# Variants of an antibody Fv against ribosomal protein uS17

The starting design is a 232-residue antibody Fv modelled against the strands and neighbouring loops of small ribosomal subunit protein uS17 from Carboxydothermus hydrogenoformans.

Starting design: VH: QVQLVQSGAEVKKPGASVKVSCKASGYTSTENTTHWVRQAPGQGLEWMGRIIWVWNVPKYAPRLQDRVTMTRDTSTSTVYMELSSLRSEDTAVYYCARLDYGVYDRVFVWGQGTTVTVSS VL: DVVMTQSPLSLPVTLGQPASISCKSSQSLDHQFYGIYLNWFQQRPGQSPRRLIYKVSNRDSGVPDRFSGSGSGTDFTLKISRVEAEDVGVYYCMQRSPDQDTFGQGTRLEIK

Target: MEKKKVQKIKIGRVVSDKMDKTVVVAVEELVSHPLYKKTIRRTKKFKAHDEHNACRTGDIVKIAETRPLSKEKRWRVVEIIERGKVLGEEENLETIEG

Co-folded model of the target and the binder:
């Protein structure tokens, strides 16, 4: 009998949404520093499938490991946890202040 | 299995601040989000916010955003919630609740609660 | 803000009989990307809450199959097919959105 494969889950920030149904997600990991034995933050980038083209740069998203969808795309977006800042709204606020 | 232990009960006067700790023990992953939820006496649950552990990114309920701060300490596996400018209506049990993502097992675990009483 | 309204607020039930709890949202939850983040929680007397159901209909680990969730749009339901004494407590629905999470006001389930 074939057992169901366990899917890994990561949380990251979308850093590129320029491609159709594909986003680049920056994921931070906490790792032990080899010399000081202190926890440090390391950033890795993953391409993730965005079936609905719903992600925008700046969004915080949850991605799940999936079967390879292409050579570099082994992850898919499963949740948008937090929307990033909207640049147009910032520009409007600056104009009002100005 | 992850267990959450919160700091003890607190009695505060109006205008003060309170900082509640939530320490994780057992098998833990870095892929987690910790939520804070409070419950006033005889009342329902109110979501206060959450912090994403690895990212160290909080999100606060809009009603509380001017008064609440959530932080974490990686060396002690502890998350903190601080509520300032306390009022009598802040009297409640404060819960931390943690969602681990590390593997597809989406376990949602709650702390025992911390009673905060605000009285003059 | 998304307001979650539960009914009934008090639900007396005879042991072994079914129970049904409604949760209505002020906005359609169908607009949430990648599924509908509607959860159900149980709080037994004197205990911390626990999650029963996530994403409308998925039972959490260790939750008996007599609990089921359903719904879409603005209307969601938690059903207990046969109420047991251990089911006494308060049940909350909760929605998750990018802006914030919000709970319903709770439904107190009692054995009559």
């Amino acid at each position: 009998m074939e057992k169901k494969k366990v899917q890994k889950i990561k949380i990251g920030r979308v850093v590129s949404d320029k491609m159709d149904k594909t986003v680049v997600v920056a994921v931070e990991e906490l790792v032990s520093h080899p010399l000081y034995k202190k926890t440090i933050r390391r950033t890795k980038k993953f391409k993730a499938h965005d079936e609905h083209n719903a992600c925008r740069t700046g969004d915080i998203v949850k991605i799940a490991e999936t079967r390879p969808l292409s050579k570099e795309k082994r992850w898919r977006v499963v949740e948008i946890i937090e929307r990033g800042k909207v640049l147009g709204e910032e520009e409007n606020l600056e104009t009002i202040e100005g | 299995q992850v267990q959450l232990v919160q700091s003890g009960a607190e009695v505060k006067k109006p205008g003060a601040s309170v900082k509640v700790s939530c320490k994780a023990s057992g098998y833990t992953s870095t892929e987690n989000t910790t939520h804070w939820v409070r419950q006033a006496p005889g009342q329902g649950l109110e979501w206060m916010g959450r912090i994403i552990w690895v990212w160290n990114v909080p999100k606060y309920a809009p009603r509380l955003q001017d008064r609440v701060t959530m932080t974490r300490d990686t060396s002690t596996s502890t998350v903190y919630m601080e509520l300032s400018s306390l009022r009598s209506e802040d009297t409640a049990v404060y819960y931390c609740a943690r969602l681990d993502y590390g593997v597809y097992d989406r376990v949602f675990v709650w702390g025992q609660g911390t009673t905060v009483t605000v009285s003059s | 803000d998304v307001v979650m309204t539960q009914s009934p607020l008090s639900l007396p039930v005879t042991l072994g009989q079914p129970a049904s709890i409604s949760c209505k949202s002020s906005q359609s939850l169908d607009h949430q990307f990648y599924g509908i983040y509607l959860n159900w929680f149980q709080q037994r007397p004197g205990q911390s809450p626990r999650r029963l159901i996530y994403k409308v209909s998925n039972r959490d680990s260790g939750v008996p199959d007599r609990f089921s969730g359903s719904g879409s749009g603005t209307d969601f339901t938690l059903k207990i097919s046969r109420v047991e004494a251990e089911d006494v407590g308060v049940y909350y629905c909760m929605q998750r959105s990018p802006d914030q999470d919000t709970f319903g006001q709770g439904t107190r389930l009692e054995i009559k």

Numbering is sequential along each chain, and binder residues are marked VH or VL. VH I52, V54 and W55 in CDR-H2 cover a patch formed by target I11, G12, R13, E28 and I60, while VH Y101 lies on target I9 and I11. VL Y34 in CDR-L1 sits against target H52 and the strand from V77 to I80. Salt bridges join VH E31, VH R50 and VL R96 to target K10, E82 and E79, respectively.

All structures and binding outcomes here are computed predictions, not measurements. Each candidate is built on the incumbent, the best design so far, and compared with it.

## VH V54I + VL Q32D + VL F33P

VH V54 rests on target E28 and VL F33 on target A54, while VL Q32 has no lasting contact. Given these changes, predicted binding rises sharply, and the candidate becomes the incumbent.

VH I54 now also reaches target L30, VL P33 adds target H52, and VL D32 grazes target I80. Elsewhere, VH E31 trades its salt bridge for packing on target K10 and I11, and VL Y37 loses a hydrogen bond to the target backbone. Broader packing may outweigh the lost polar contacts, but no single change can be credited.

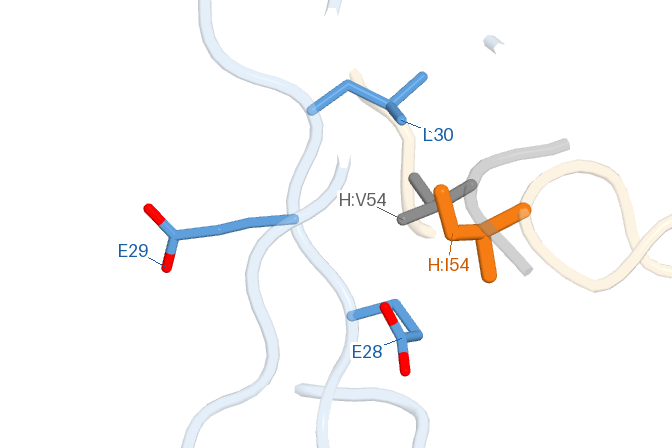
VH V54I beside target E28, E29 and L30, with the old side chain gray, the new one orange and target residues blue. In every panel, a dashed line is a polar contact in that particular model; the text counts only contacts that most of the models share.

## VH R106G

VH R106, in CDR-H3, lies close to target K4. The variant should bind more tightly than the incumbent, and replaces it.

Glycine makes no stable contact of its own, so the gain probably comes from removing repulsion between positive side chains.

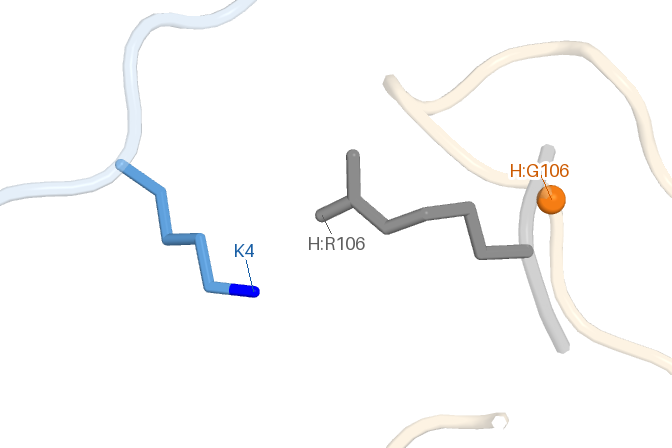
VH R106G near target K4.

## VL K55S

VL K55, in CDR-L2, hydrogen-bonds to the backbone of target V78. The prediction classes this change as affinity-reducing, and it is dropped.

Serine loses touch with the target, and VH Y101 comes off target I81. The short side chain probably cannot span the gap that lysine bridges.

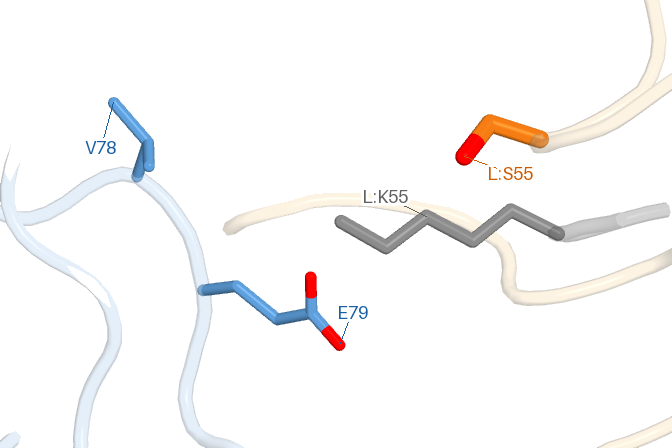
VL K55S near target V78 and E79.

## VH R50K + VL Y37K + VL R96Y

VH R50 pairs with target E82, and VL Y37 leans on target E79. VL R96, in CDR-L3, forms a salt bridge with that same glutamate and a hydrogen bond to the backbone of target I80. With these changes, modelled binding goes down steeply, and the incumbent stays.

VL K37 picks up a backbone bond to target I80, but VH K50 and VL Y96 only brush the target. Losing the arginine salt bridges is a plausible cause, although the changes are not tested separately.

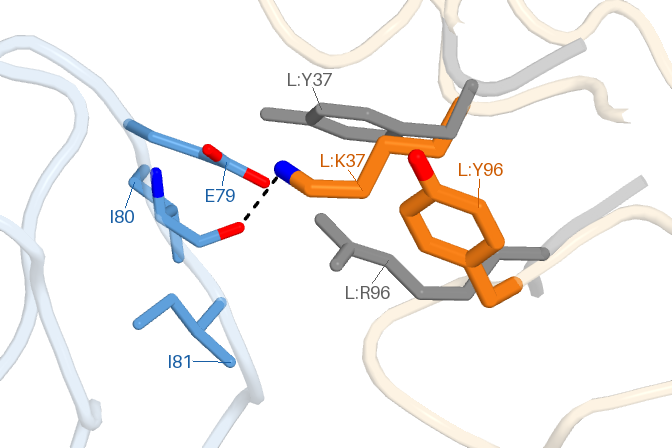
VL Y37K + VL R96Y beside target E79, I80 and I81.

## VH I54T + VH W55R + VL D32I

VH I54 contacts target E28 and L30, VH W55 covers target G12, R13, A26 and E28, and VL D32 skims target I80. Predicted binding drops sharply with this set, which is not kept.

The candidate cannot be placed reliably on the target, so there are no new contacts to read. It may suffer from reduced hydrophobic surface in CDR-H2 and a positive charge brought near target R13.

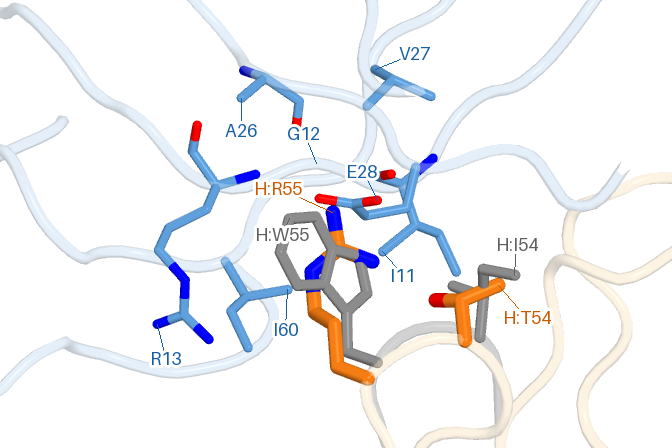
VH I54T + VH W55R, laid onto the incumbent's pose, near target I11, G12, R13, E28 and I60.

## VH R50G + VL K55E + VL R96M

VH R50 and VL R96 pair with target E82 and E79, and VL K55 bonds to the backbone of target V78. This variant should bind far less tightly than the incumbent, which stands.

No dependable pose emerges here either. Each change removes a positive charge facing an acidic stretch of the target, and one adds a negative charge, so an electrostatic mismatch is a reasonable inference.

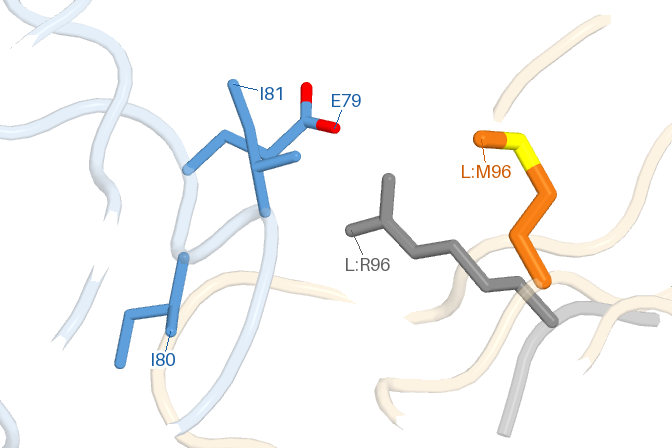
VL R96M, laid onto the incumbent's pose, beside target E79, I80 and I81.

## VL Y34W

VL Y34 hydrogen-bonds to target D50 and the backbone of E51, and nestles against target H52, A54, V77, V78 and I80. The change is predicted to be roughly affinity-neutral, so tyrosine stays.

Tryptophan covers much the same surface without those hydrogen bonds, and VL R96 loses its bond to target I80. The larger ring may make up the difference through packing.

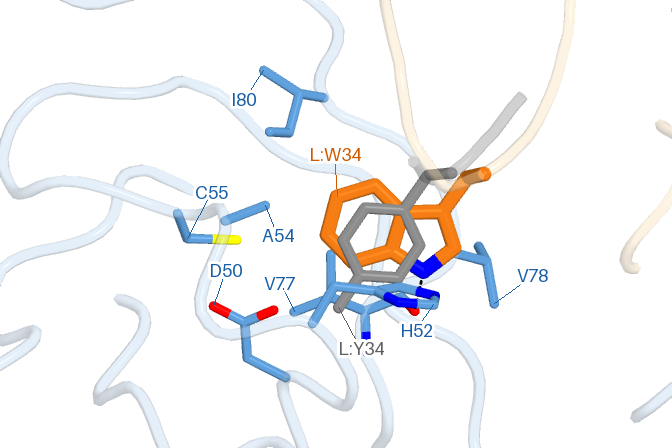
VL Y34W among target D50, H52, V77, V78 and I80.

## VH E31F

VH E31, in CDR-H1, lies against target K10 and I11. With phenylalanine there, computed binding stays about where it is, and the change is not carried forward.

The ring keeps those neighbours and adds target V27 and E29, while VH W55 exchanges target A26 for I11. The contacts do not explain why the extra packing brings no clear gain.

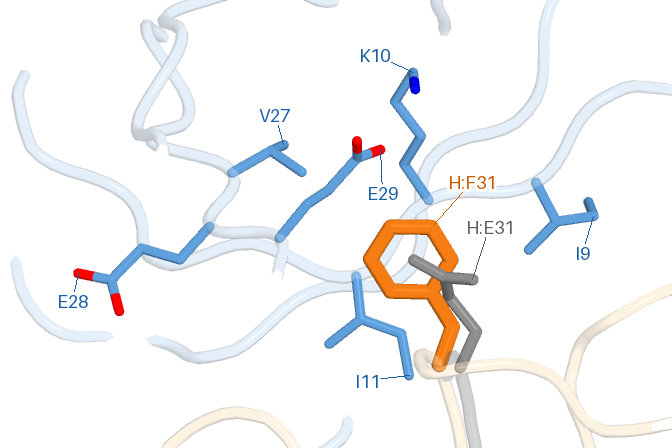
VH E31F beside target K10, I11, V27 and E29.

## VL Y34L

VL Y34 links the target loop at D50 to H52 with the strand at V77 to I80. Given leucine, predicted binding drops, and the incumbent holds.

Leucine keeps to the strand but loses the loop, hydrogen bonds included. Since tryptophan is tolerated without those bonds, the likely need is a large aromatic side chain that reaches both surfaces.

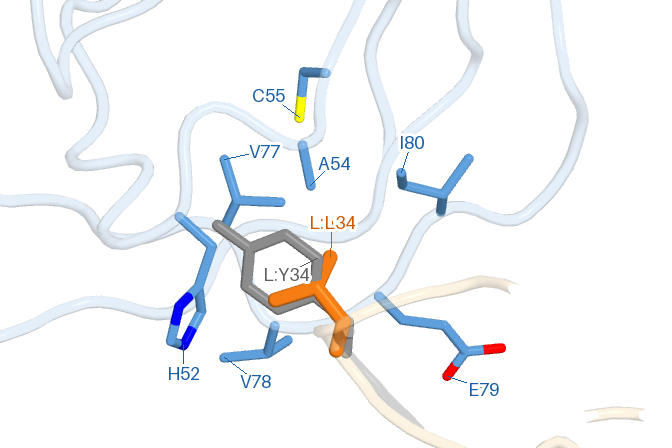
VL Y34L with target H52, A54 and V77 to I80.

## VH W55L

VH W55 spreads over target G12, R13, A26 and E28. The leucine variant should bind more tightly, and it becomes the incumbent.

VH L55 touches target E28 and I60, and its neighbour VH I54 gains target I11, though VH Y101 leaves target I81. A smaller aliphatic side chain may let CDR-H2 settle better against target I11 and I60.

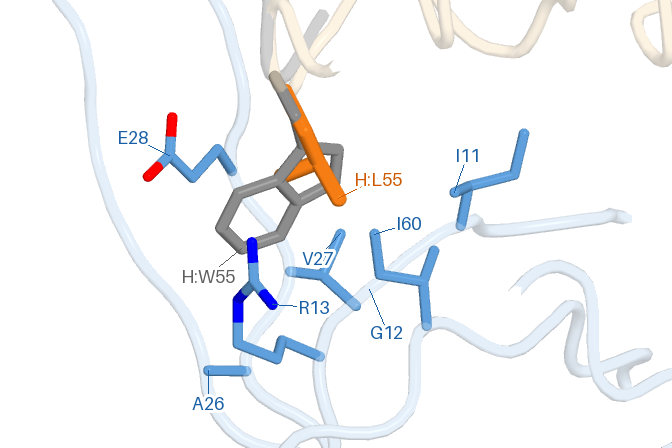
VH W55L among target I11, G12, R13, A26, E28 and I60.

## VH T30F + VH E31R + VL D32W

VH T30 and VL D32 lightly touch target L30 and I80, respectively, and VH E31 rests on target K10 and I11. The combination is predicted to be strongly affinity-reducing and is discarded.

VH F30 meets target E29 and L30, VL W32 meets target H52, and VH R31 forms a salt bridge with target E29. However, the pose shifts, with VH R31 near target K10, VL R96 near target K62, and some CDR-H2 packing gone. Repulsion and displacement by bulkier side chains may cost more than the new contacts return.

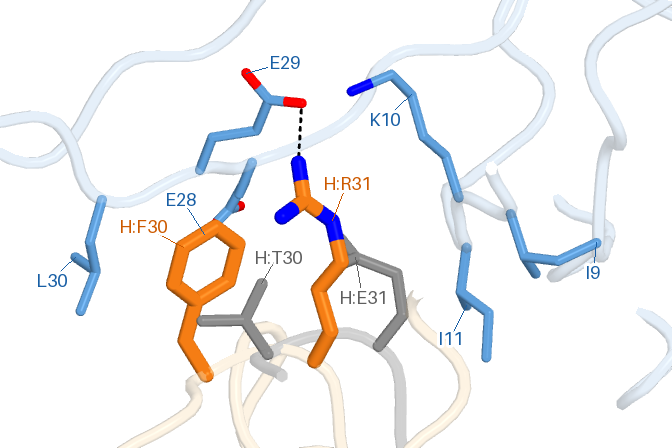
VH T30F + VH E31R near target K10, I11, E29 and L30.

## VH L55H + VH D105S + VL S61R

VH L55 contacts target E28 and I60, VH D105 in CDR-H3 pairs with target K62, and VL S61 in CDR-L2 has no regular partner. Expected binding goes down with these changes, and none is kept.

VH H55 lies on target I11, G12 and I60, while VH I54 loses target I11. VH S105 only grazes target K62, as VL R61 does target K4. The missing salt bridge and a more polar residue on a hydrophobic patch could both contribute.

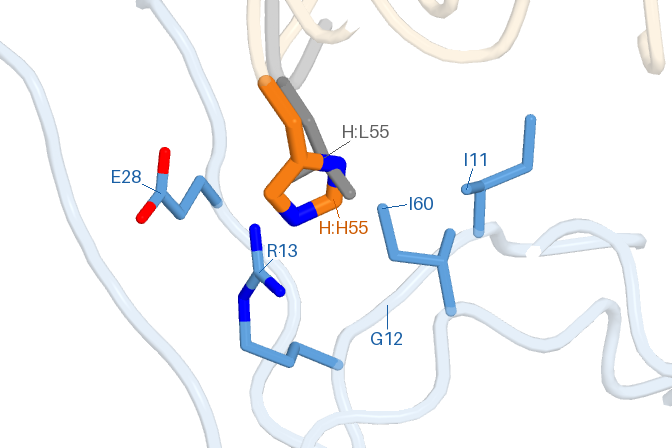
VH L55H beside target I11, G12, E28 and I60.

## VH K59Y

VH K59, in CDR-H2, lies against target E82. Given tyrosine, predicted binding falls, so lysine stays.

Tyrosine touches target E82 and K85. VH Y101 and VL P98 gain contacts, but VH I52 and V57 lose target I81 and I60. That loosening of CDR-H2, or the loss of positive charge beside a glutamate, may be responsible.

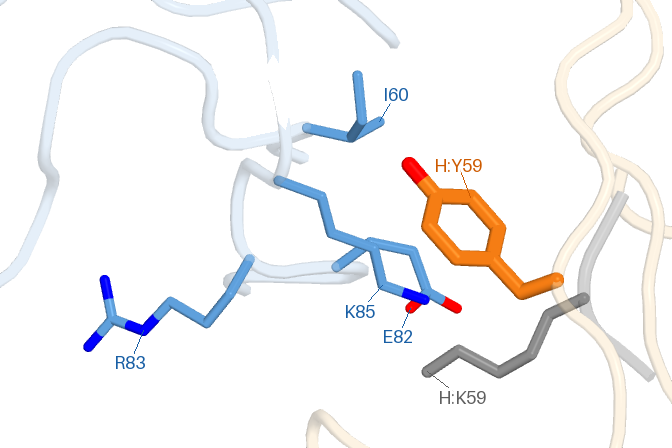
VH K59Y near target I60, E82, R83 and K85.

## VL P33A

VL P33 sits on target H52 and A54. The alanine variant should bind about as well as the incumbent, which is retained.

Alanine keeps only target H52, suggesting that neither the proline ring nor its contact with target A54 is essential.

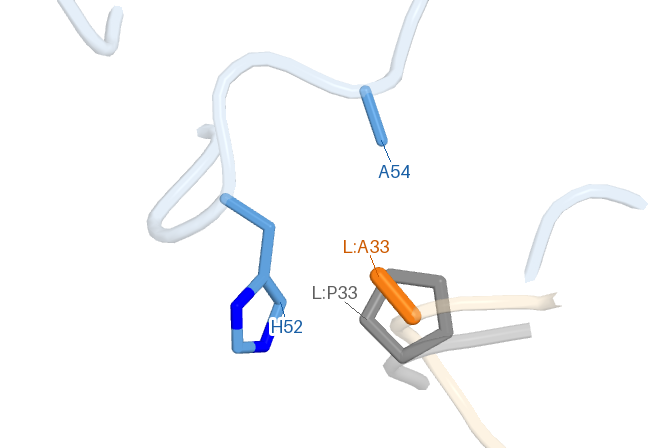
VL P33A beside target H52 and A54.

## VH Y101S + VL Y34S + VL S61F

VH Y101, in CDR-H3, covers target I9, I11 and K62. VL Y34 spans the target's D50 loop and V77 strand, and VL S61 makes no consistent contact. The prediction classes the set as affinity-reducing, and the incumbent stays.

VH S101 hydrogen-bonds to target K62, VL S34 scarcely reaches the strand, and VL F61 finds no partner. VH Y104 gains target I9 and VH D105 pairs with target K4, but these gains apparently do not replace the lost tyrosine packing.

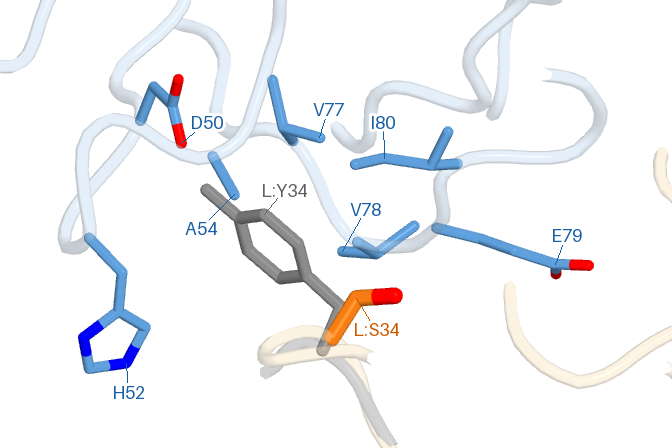
VL Y34S with target D50, H52 and V77 to I80.

## VH V54I + VH W55L + VH R106G + VL Q32D + VL F33P

The best design overall carries these five changes. It is predicted to bind far better than the start, with a confidently modelled interface.

Final design: VH: QVQLVQSGAEVKKPGASVKVSCKASGYTSTENTTHWVRQAPGQGLEWMGRIIWILNVPKYAPRLQDRVTMTRDTSTSTVYMELSSLRSEDTAVYYCARLDYGVYDGVFVWGQGTTVTVSS VL: DVVMTQSPLSLPVTLGQPASISCKSSQSLDHDPYGIYLNWFQQRPGQSPRRLIYKVSNRDSGVPDRFSGSGSGTDFTLKISRVEAEDVGVYYCMQRSPDQDTFGQGTRLEIK

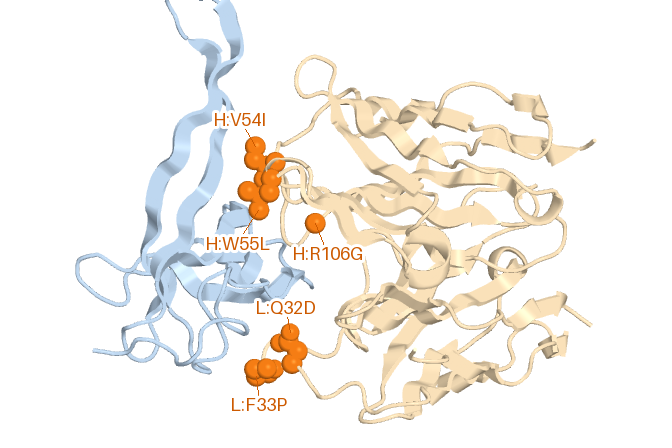
The whole final complex, with the target pale blue, the binder pale orange and side chains that differ from the start as orange spheres.

## What the predictions favor

The predictions favor aliphatic side chains at VH 54 and 55, against target I11, E28, L30 and I60. Leucine at VH 55 is supported on its own, isoleucine at VH 54 only in combination. VL 34 does best with tyrosine or tryptophan, reaching from target H52 to the V77 to I80 strand. Tyrosine at VH 101 also looks worth keeping, on grouped evidence.

Along target V78 to E82, the preference is for long, positive side chains. Single changes support lysine at VL 55 and VH 59, and grouped changes point to arginine at VH 50 and VL 96. Near the target's lysines, positive charge appears unwelcome: glycine outranks arginine at VH 106, and aspartate at VH 105 complements target K62.

VH 31 accepts glutamate or phenylalanine, and VL 33 proline or alanine. The predictions argue against shrinking VL 34, stripping positive charge opposite the acidic strand and, less certainly, making VH 54 and 55 polar or adding several bulky residues to CDR-H1 and CDR-L1 at once.